# Nanobody recognition of a helical surface on an Endozoicomonas co-chaperone

The target was an EscE/YscE/SsaE family type III secretion system needle protein co-chaperone from Endozoicomonas, possibly a single domain of it. The binder was a 124-residue nanobody. Every structure and binding effect described here came from computation, not measurement.

Target sequence: MKDQNTDNEKIHLSDLEDRLILDTQGELREEVLKELVEEAFRLKTARDKGLSPDEFETNDRMITALMAAAEVVDKTWNTHHKKH

Starting nanobody: QVQLQESGGGLVQAGESLRLSCAASGGTSRYFVMGWFRQAPGKEREFVASILVLGGSTYAMDFVKGRFTISRDNSKNTLYLQMNSLKPEDTAVYYCAAGRNVDIDTRQELVRYWGQGTQVTVSS

Modelled complex:
């Protein structure tokens, strides 16, 4: 097929996705995952110091968001590289 | 398909040391955290310590701080638990664990892969 989405343009959602597409060896994937997971880990250990209820809720939401971001990064990388 | 195989358990006397190993096979990209849990007879399985696969940060429960050290050898894909100054209350089956969420210590259902367990018995 020469023409697949004549009414649509390819939309790049982030520079990170573009970089992950080029990341054939997975080095960028590992660097980004490390940062996200280490930050989530730092936040979880802060819970042990006694947080107020509001601080605990904010902390939990941040950990949830960081772990969700890690899953998106990993899924995005796998989508482009695991089907060679 | 990650498989975890513990070894190094045994019978020791109080005050002695023991080093547990957990050989991991399969894709290391399938988990972000590894850890040790233990289960004494008649008790719930409890978290001991964890380590991040990327970056190597560690966390251990207060009841073992200063006595147990978790570590990982990336070249062998092997998790260790060095247990010093062992006490009879450390007697338990020790399980290797791996998962994709940093909260495996408080939410054991987030563990994706469990080992078969290795028995540690500390006599007084």
């Amino acid at each position: 097929m020469k023409d697949q989405n004549t009414d649509n343009e390819k939309i790049h959602l982030s520079d990170l996705e573009d970089r992950l597409i080029l990341d054939t060896q997975g080095e960028l994937r590992e660097e980004v995952l490390k940062e996200l997971v280490e930050e989530a880990f730092r936040l979880k250990t802060a819970r042990d110091k006694g947080l107020s209820p509001d601080e605990f809720e904010t902390n939990d939401r941040m950990i949830t968001a960081l772990m969700a971001a890690a899953e998106v990064v990993d899924k995005t990388w796998n989508t482009h590289h695991k089907k060679h | 398909q990650v498989q975890l195989q513990e070894s190094g358990g045994g019978l020791v006397q109080a005050g002695e040391s023991l080093r547990l190993s957990c050989a991991a096979s399969g894709g290391t990209s399938r988990y972000f955290v590894m850890g040790w849990f233990r289960q004494a007879p008649g008790k719930e399985r409890e978290f001991v310590a964890s380590i991040l696969v990327l970056g190597g940060s560690t966390y251990a429960m207060d009841f073992v701080k200063g006595r147990f050290t978790i570590s990982r050898d990336n070249s062998k894909n092997t998790l260790y638990l060095q247990m010093n100054s062992l006490k009879p209350e450390d007697t338990a089956v020790y399980y290797c664990a791996a998962g994709r969420n940093v909260d495996i210590d408080t939410r054991q259902e987030l563990v994706r892969y469990w080992g078969q367990g290795t028995q540690v018995t500390v006599s007084s």

The site lay on helices, spanning target residues Arg29 to Asp48 and Asp60 to Asp74, and mixed nonpolar side chains with charged ones. Numbering is sequential along each chain and follows no antibody scheme. Each candidate was built on the baseline, the best design up to that point, and compared with it.

## 1. G55Q and S57Y

In the binder's CDR2 loop, Gly55 grazed target Lys34 and Glu38, while Ser57 hydrogen-bonded to Glu38 and lay against Phe41. Replacing them with G55Q and S57Y produced roughly equivalent predicted binding, and the baseline stood.

Gln55 hydrogen-bonded to the backbone of target Lys34, and Tyr57 kept serine's partners. Binder Phe32 and Val102 lost touch with target Met67, so gains and losses may have cancelled.

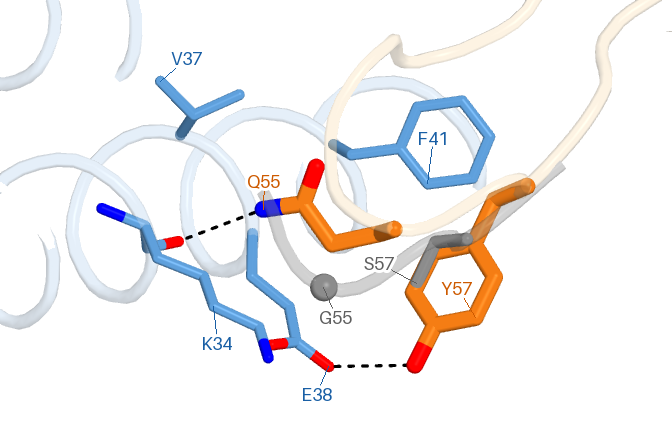
G55Q and S57Y near target Lys34, Glu38 and Phe41, with old side chains gray, new ones orange and target residues blue. Here and below, any dashes link polar atoms that lie close in one sampled model; only those that persist from model to model count as bonds in the text.

## 2. N101W and V102Y

In CDR3, Asn101 barely reached target Met67, whereas Val102 nestled among Ala40, Phe41, Lys44 and Met67. The predicted outcome of N101W with V102Y was a large loss, and neither was kept.

No reliable binding arrangement emerged. Two bulky rings may have crowded the helices, though their effects could not be separated.

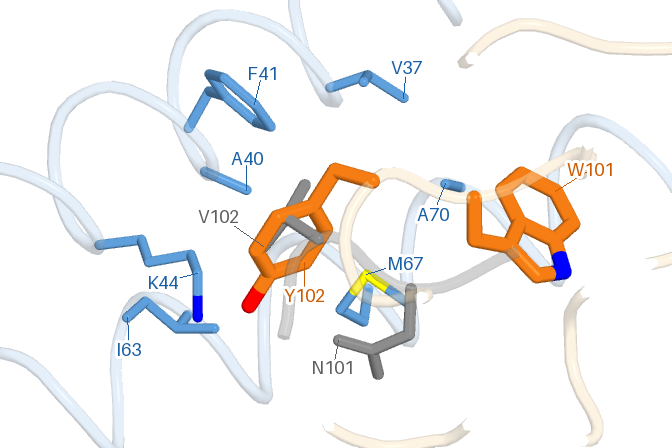
N101W and V102Y beside target Ala40, Phe41, Lys44 and Met67.

## 3. V102W

This candidate changed only binder Val102, the residue lodged among target Ala40, Phe41, Lys44 and Met67. In the V102W variant, the predicted association was far weaker than in the baseline, which was retained.

Again the binder could not be placed with confidence. A space that accommodated valine was probably too tight for tryptophan's double ring.

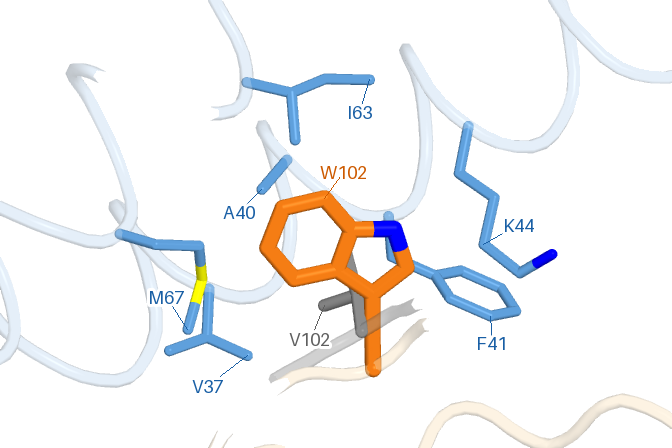
V102W with target Ala40, Phe41, Lys44 and Met67.

## 4. L54A and V102A

Binder Leu54 in CDR2 rested on target Glu30, Leu33 and Lys34, and Val102 occupied its hollow beside Phe41. Shortening both, through L54A and V102A, produced looser predicted binding, and the pair was dropped.

Ala54 reached only target Lys34, and Ala102 only Phe41 and Met67. The binder shifted, and its Ser57 lost the hydrogen bond to target Glu38. Reduced nonpolar packing was a likely cause, though neither replacement was isolated.

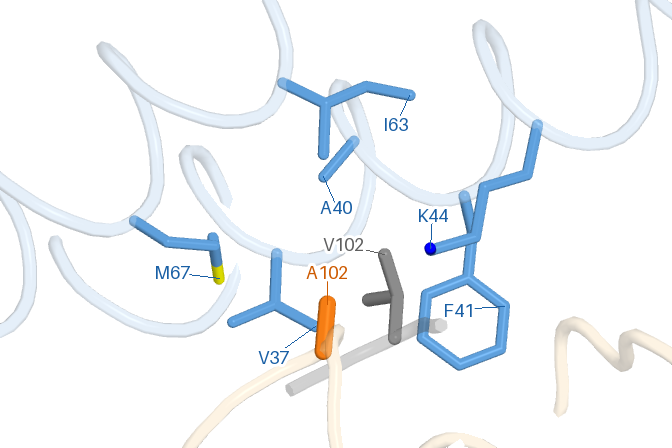
V102A, one of the two replacements, near target Ala40, Phe41, Lys44 and Met67.

## 5. F32W

Phe32 in CDR1 covered a nonpolar patch formed by target Leu33, Val37, Met67 and Ala70. The predicted outcome of F32W for engagement of the target was an improvement, and this candidate became the baseline.

Trp32 covered the same patch and extended to target Glu71 and Asp74. Its broader ring probably buried more surface across the two helices. Binder Thr28 also gained hydrogen bonds to target Arg29 and Glu30, while binder Tyr59 lost its bond to Asp48.

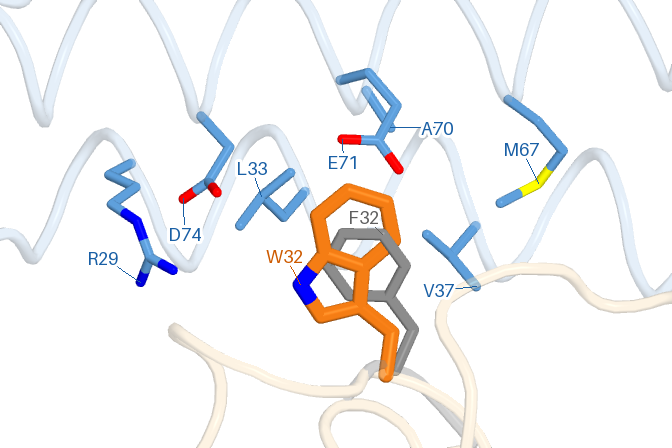
F32W against target Leu33, Val37, Met67, Ala70, Glu71 and Asp74.

## 6. G55L

Binder Gly55, having no side chain, only brushed target Lys34 and Glu38. In the G55L variant, the modelled association was much weaker than in the baseline, so glycine stayed.

Leu55 packed on both residues, and the binder's Thr28 hydrogen bonds disappeared. The contacts did not readily explain so large a loss. Glutamine had been tolerated here alongside S57Y, so a nonpolar group between two charges may have mattered more than bulk.

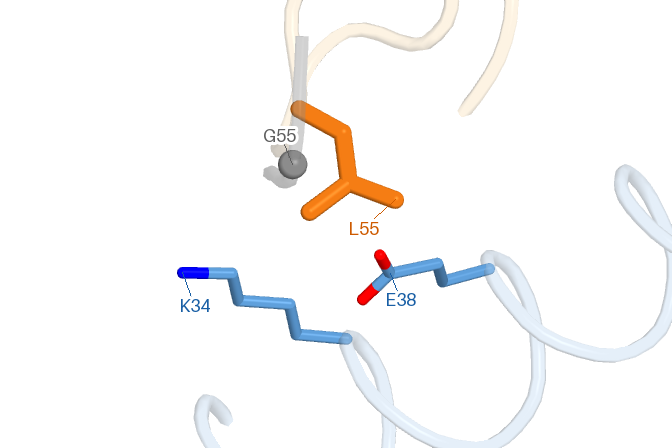
G55L beside target Lys34 and Glu38.

## 7. W32Y

Binder Trp32 stretched from target Leu33 and Val37 to Met67, Ala70, Glu71 and Asp74. W32Y, compared with the baseline, produced looser predicted binding and was set aside.

Tyr32 held the nonpolar patch but fell short of target Glu71 and Asp74, as phenylalanine had, and the binder's Thr28 bonds were lost. A hydroxyl apparently could not substitute for the second ring.

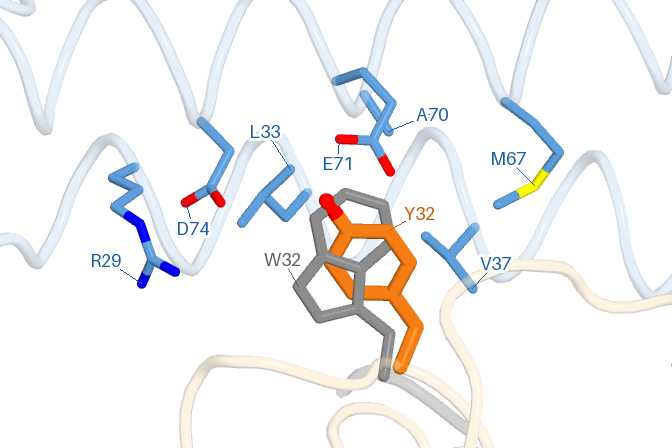
W32Y with target Leu33, Val37, Met67, Ala70, Glu71 and Asp74.

## 8. R100Y

Arg100 in CDR3 formed salt bridges with target Glu71 and Asp74. The computed outcome of R100Y was a severe loss of engagement, and arginine was retained.

Tyr100 merely skimmed target Met67. Binder Arg30 paired with target Glu30, while the Thr28 bonds vanished. The likely cost was removing a positive charge from two acidic side chains lying a helical turn apart.

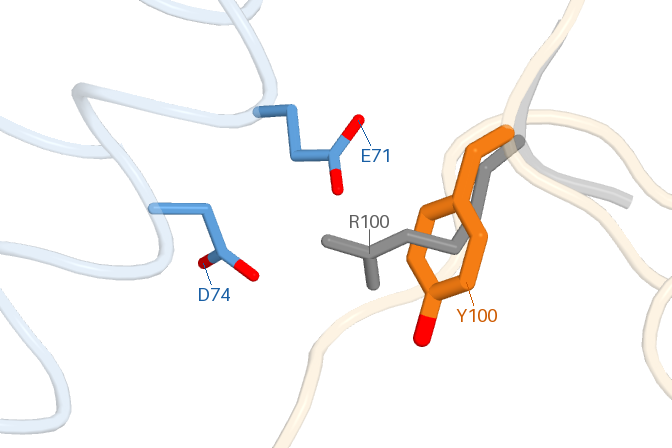
R100Y opposite target Glu71 and Asp74.

## 9. W32M

Here a flexible chain replaced the binder's Trp32 ring, which spanned the patch from target Leu33 to Asp74. In the W32M variant, the predicted association was weaker, and the baseline was unchanged.

Met32 touched only target Leu33, and the binder's Thr28 bonds were again absent. Nonpolar character seemed insufficient without a broad, rigid face.

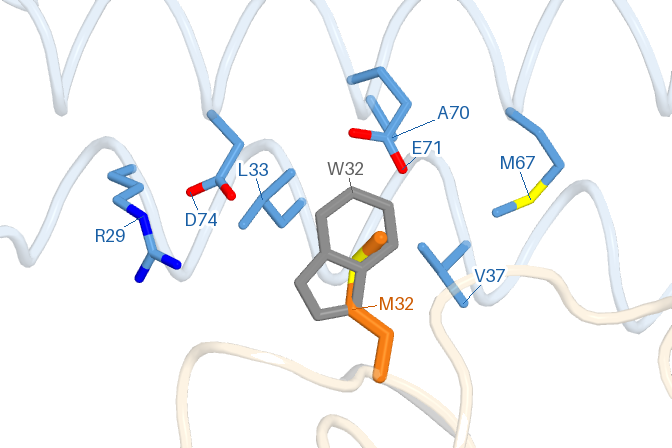
W32M near target Leu33, Val37, Met67 and Ala70.

## 10. R100L

This candidate put leucine in place of binder Arg100, the partner of target Glu71 and Asp74. R100L produced far looser predicted binding than the baseline and was discarded.

The binder moved, its Thr28 bonds broke, and Leu100 settled against target Leu33. As with tyrosine, an uncharged side chain apparently could not make up for the salt bridges.

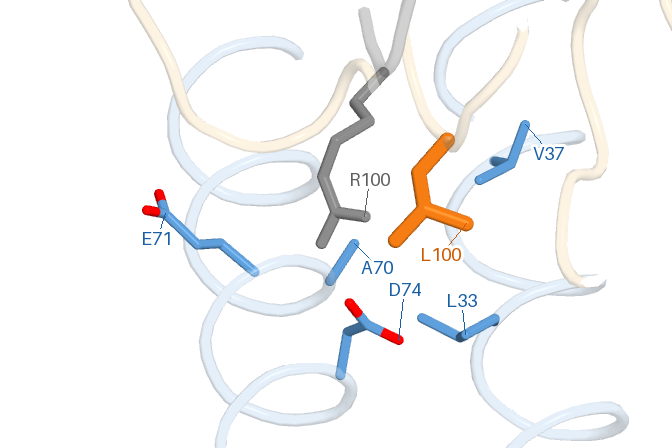
R100L with target Leu33, Glu71 and Asp74.

## 11. S57A and V102A

Binder Ser57 hydrogen-bonded to target Glu38 and touched Phe41, while Val102 packed on Ala40, Phe41, Lys44 and Met67. The predicted outcome of S57A with V102A was a large loss, and the baseline held.

Ala57 kept target Phe41 but had no hydroxyl for Glu38. Ala102 lost Ala40, although its backbone hydrogen-bonded to Lys44. The missing hydroxyl, the underfilled hollow or the departure of binder Thr28 could each have contributed.

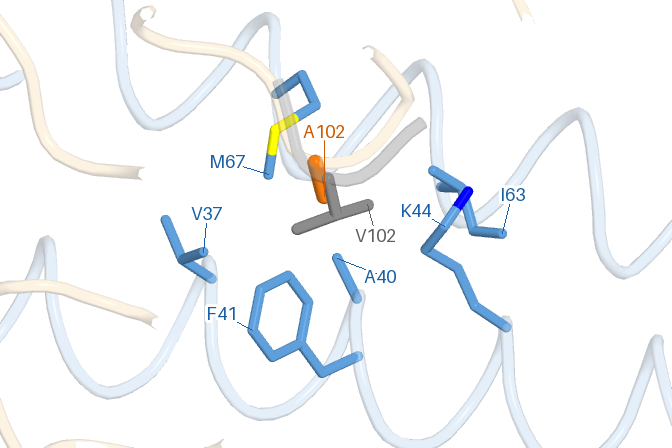
V102A, from the pair with S57A, among target Ala40, Phe41, Lys44 and Met67.

## 12. Y59P and V102I

Tyr59 in CDR2 lay on target Phe41 and Thr45, and binder Val102 sat in its hollow nearby. In the variant carrying Y59P and V102I, the predicted association was far weaker, and neither went forward.

Ile102 kept all of valine's partners, whereas Pro59 made no lasting contact, and the binder's Thr28 bonds were lost. Proline, which removes the aromatic ring and can disrupt a strand, was the likelier cause, but isoleucine was never tested alone.

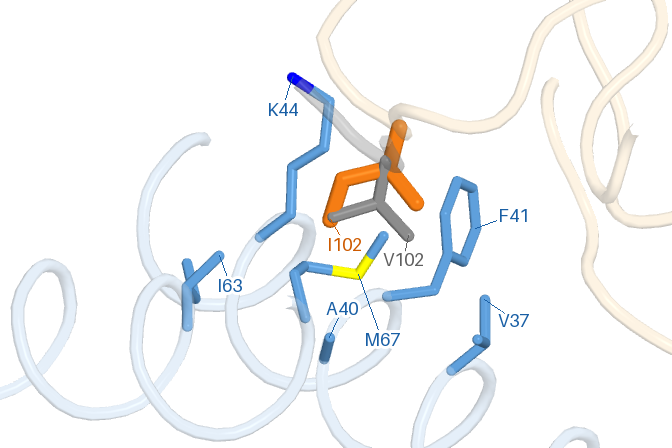
V102I, the CDR3 replacement, with target Ala40, Phe41, Lys44 and Met67.

## 13. T58F and V102Q

Binder Thr58 in CDR2 had only marginal contact with target Phe41, while Val102 packed on it and on Ala40, Lys44 and Met67. Together, T58F and V102Q produced much looser modelled binding and were rejected.

Phe58 stayed marginal, Gln102 lost target Ala40, and the binder's Thr28 bonds went too. A polar amide may have suited the largely nonpolar hollow poorly, though T58F could have shared the blame.

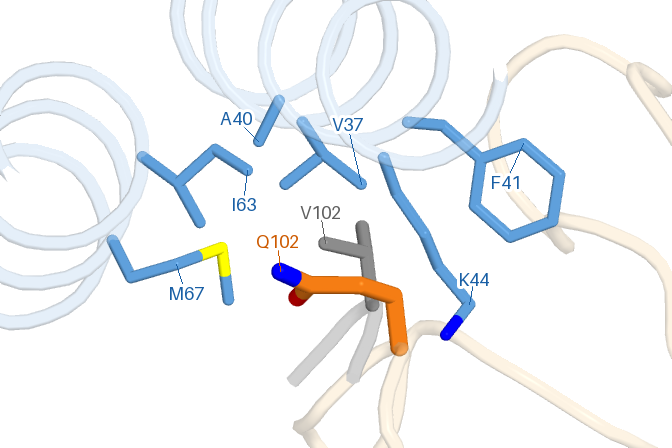
V102Q near target Ala40, Phe41, Lys44 and Met67.

## 14. V102W

Binder Val102, still seated among target Ala40, Phe41, Lys44 and Met67, was now replaced in the Trp32 background. The predicted outcome of V102W was a large loss, leaving the baseline in place.

This time a complex was modelled, but Trp102 only grazed target Phe41 and Lys44, and the binder's Thr28 bonds were missing. The larger residue touched less, suggesting that it could not enter the hollow.

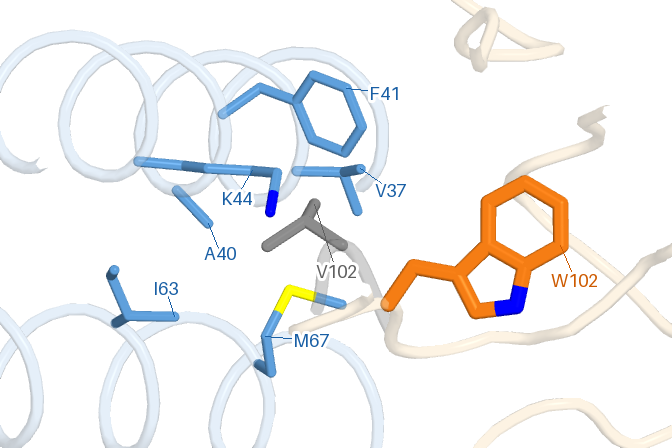
V102W beside target Ala40, Phe41, Lys44 and Met67.

## 15. S50F

Ser50, at the start of CDR2, scarcely touched target Phe41. In the S50F variant, the predicted association was about as strong as in the baseline, and the replacement was not adopted.

Phe50 packed on target Phe41 and Lys44, so there seemed to be room for a ring, but no net benefit. Binder Thr28 lost its bonds here too, although binder Ser29 gained one to target Arg29. Their disappearance alone was therefore a doubtful explanation for the earlier losses.

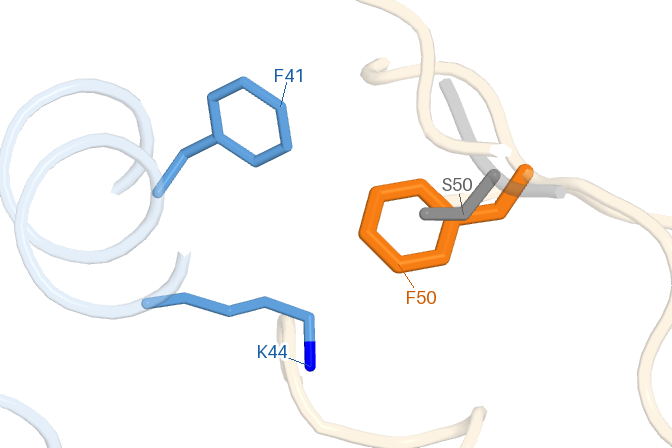
S50F against target Phe41 and Lys44.

## 16. L54G

Binder Leu54 lay across target Leu33 and the side chains of Glu30 and Lys34. L54G, compared with the baseline, produced looser predicted binding, and leucine was kept.

Gly54 barely met target Lys34, and binder Thr28 disengaged, although binder Tyr59 regained its hydrogen bond to Asp48. Consistent with the earlier alanine pair, this position seemed to need enough nonpolar bulk to reach target Leu33.

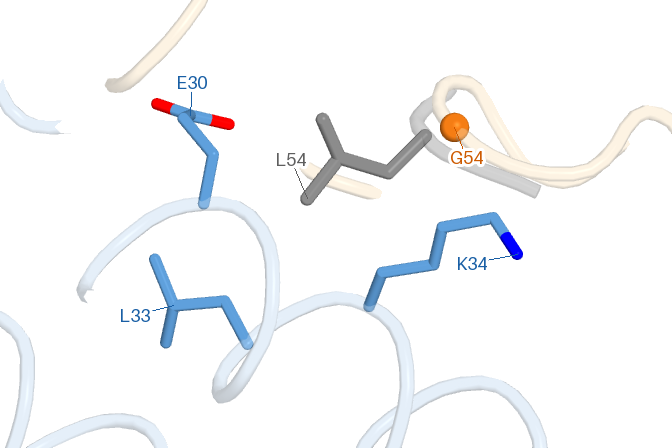
L54G near target Glu30, Leu33 and Lys34.

## 17. R100Y and D103E

Binder Arg100 paired with target Glu71 and Asp74. Asp103, also in CDR3, formed salt bridges with target Lys44 and Arg47 but sat near the like-charged Asp60. The computed outcome of R100Y with D103E was a loss, and the baseline remained.

Tyr100 again abandoned its acidic partners, and the binder's Thr28 bonds lapsed. Glu103 kept target Arg47, lost Lys44, stayed near Asp60 and reached Ile63. The loss was milder than with R100Y alone, hinting that the longer side chain at 103 offered some compensation.

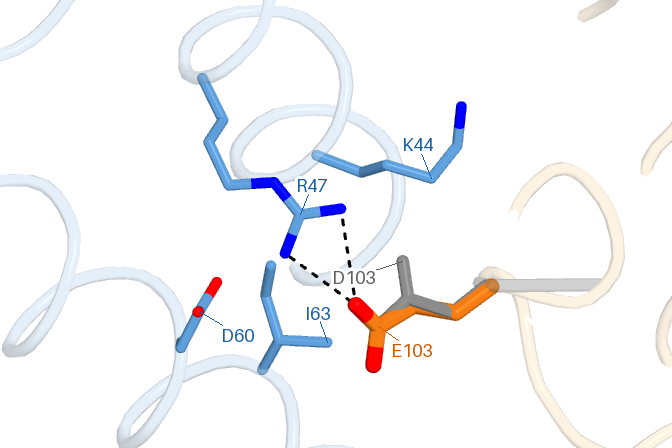
D103E with target Lys44, Arg47, Asp60 and Ile63.

## 18. L52V and D103F

Leu52 in CDR2 packed on target Val37, Glu38 and Phe41, while binder Asp103 bridged Lys44 and Arg47 close to Asp60. In the variant with L52V and D103F, the predicted association was stronger, and both entered the new baseline.

Val52 kept leucine's partners, and the backbone of binder Gly56 gained a hydrogen bond to target Glu38. Phe103 traded the salt bridges for packing on target Lys44, Arg47 and Ile63. Covering their hydrocarbon portions and removing repulsion from Asp60 may have outweighed the lost ion pairs, but neither replacement was tested separately.

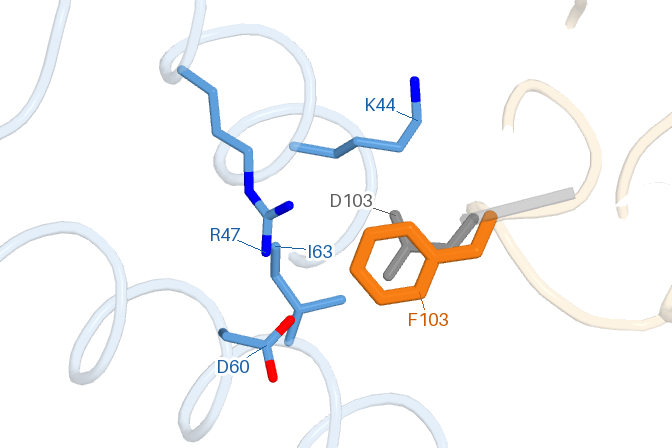
D103F among target Lys44, Arg47, Asp60 and Ile63.

## 19. W32L

In the new baseline, binder Trp32 still covered target Leu33, Val37, Met67, Ala70, Glu71 and Asp74. W32L produced looser predicted binding and was not retained.

Leu32 reached only target Val37. Like methionine, it was probably too small to span the patch.

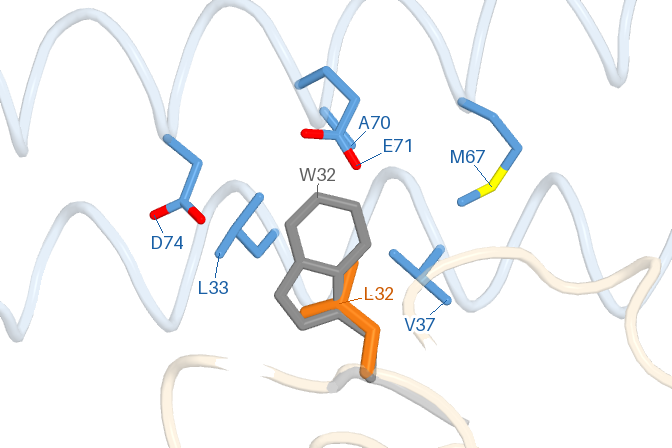
W32L near target Leu33, Val37, Met67 and Ala70.

## The resulting design

The best design was candidate 18, carrying F32W, L52V and D103F. Its interface was modelled with confidence, and its predicted binding was far better than that of the starting nanobody.

Final nanobody: QVQLQESGGGLVQAGESLRLSCAASGGTSRYWVMGWFRQAPGKEREFVASIVVLGGSTYAMDFVKGRFTISRDNSKNTLYLQMNSLKPEDTAVYYCAAGRNVFIDTRQELVRYWGQGTQVTVSS

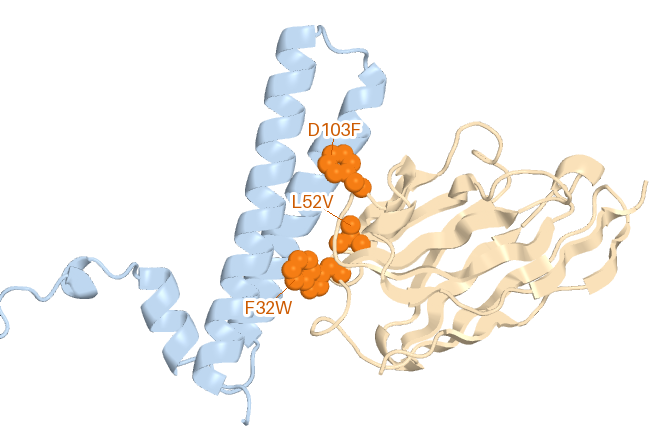
The final complex, with the target pale blue, the binder pale orange and the side chains that differ from the start as orange spheres.

## What the target asked of a binder

The predictions favored a broad aromatic face at binder position 32, over target Leu33, Val37, Met67 and Ala70, where tryptophan surpassed phenylalanine, tyrosine, methionine and leucine. They favored arginine at 100, opposite target Glu71 and Asp74, and compact, nonpolar valine at 102, between target Phe41 and Met67. Phenylalanine at 103 with valine at 52 was preferred as a pair, even at the price of salt bridges.

In CDR2, the favored design kept Leu54 against target Leu33, Ser57 and the backbone of Gly55 and Gly56 hydrogen-bonded to target Glu38, and Tyr59 on target Phe41, Thr45 and Asp48. Binder Asp105 and Arg107 added salt bridges to target Lys44 and Asp60, respectively, though neither position was varied.

The predictions argued against tryptophan at binder position 102, uncharged residues at 100, leucine at 55 and glycine at 54. Proline at 59, alanine at 57, and alanine, glutamine or tyrosine at 102 were also suspect, but only on evidence from paired replacements.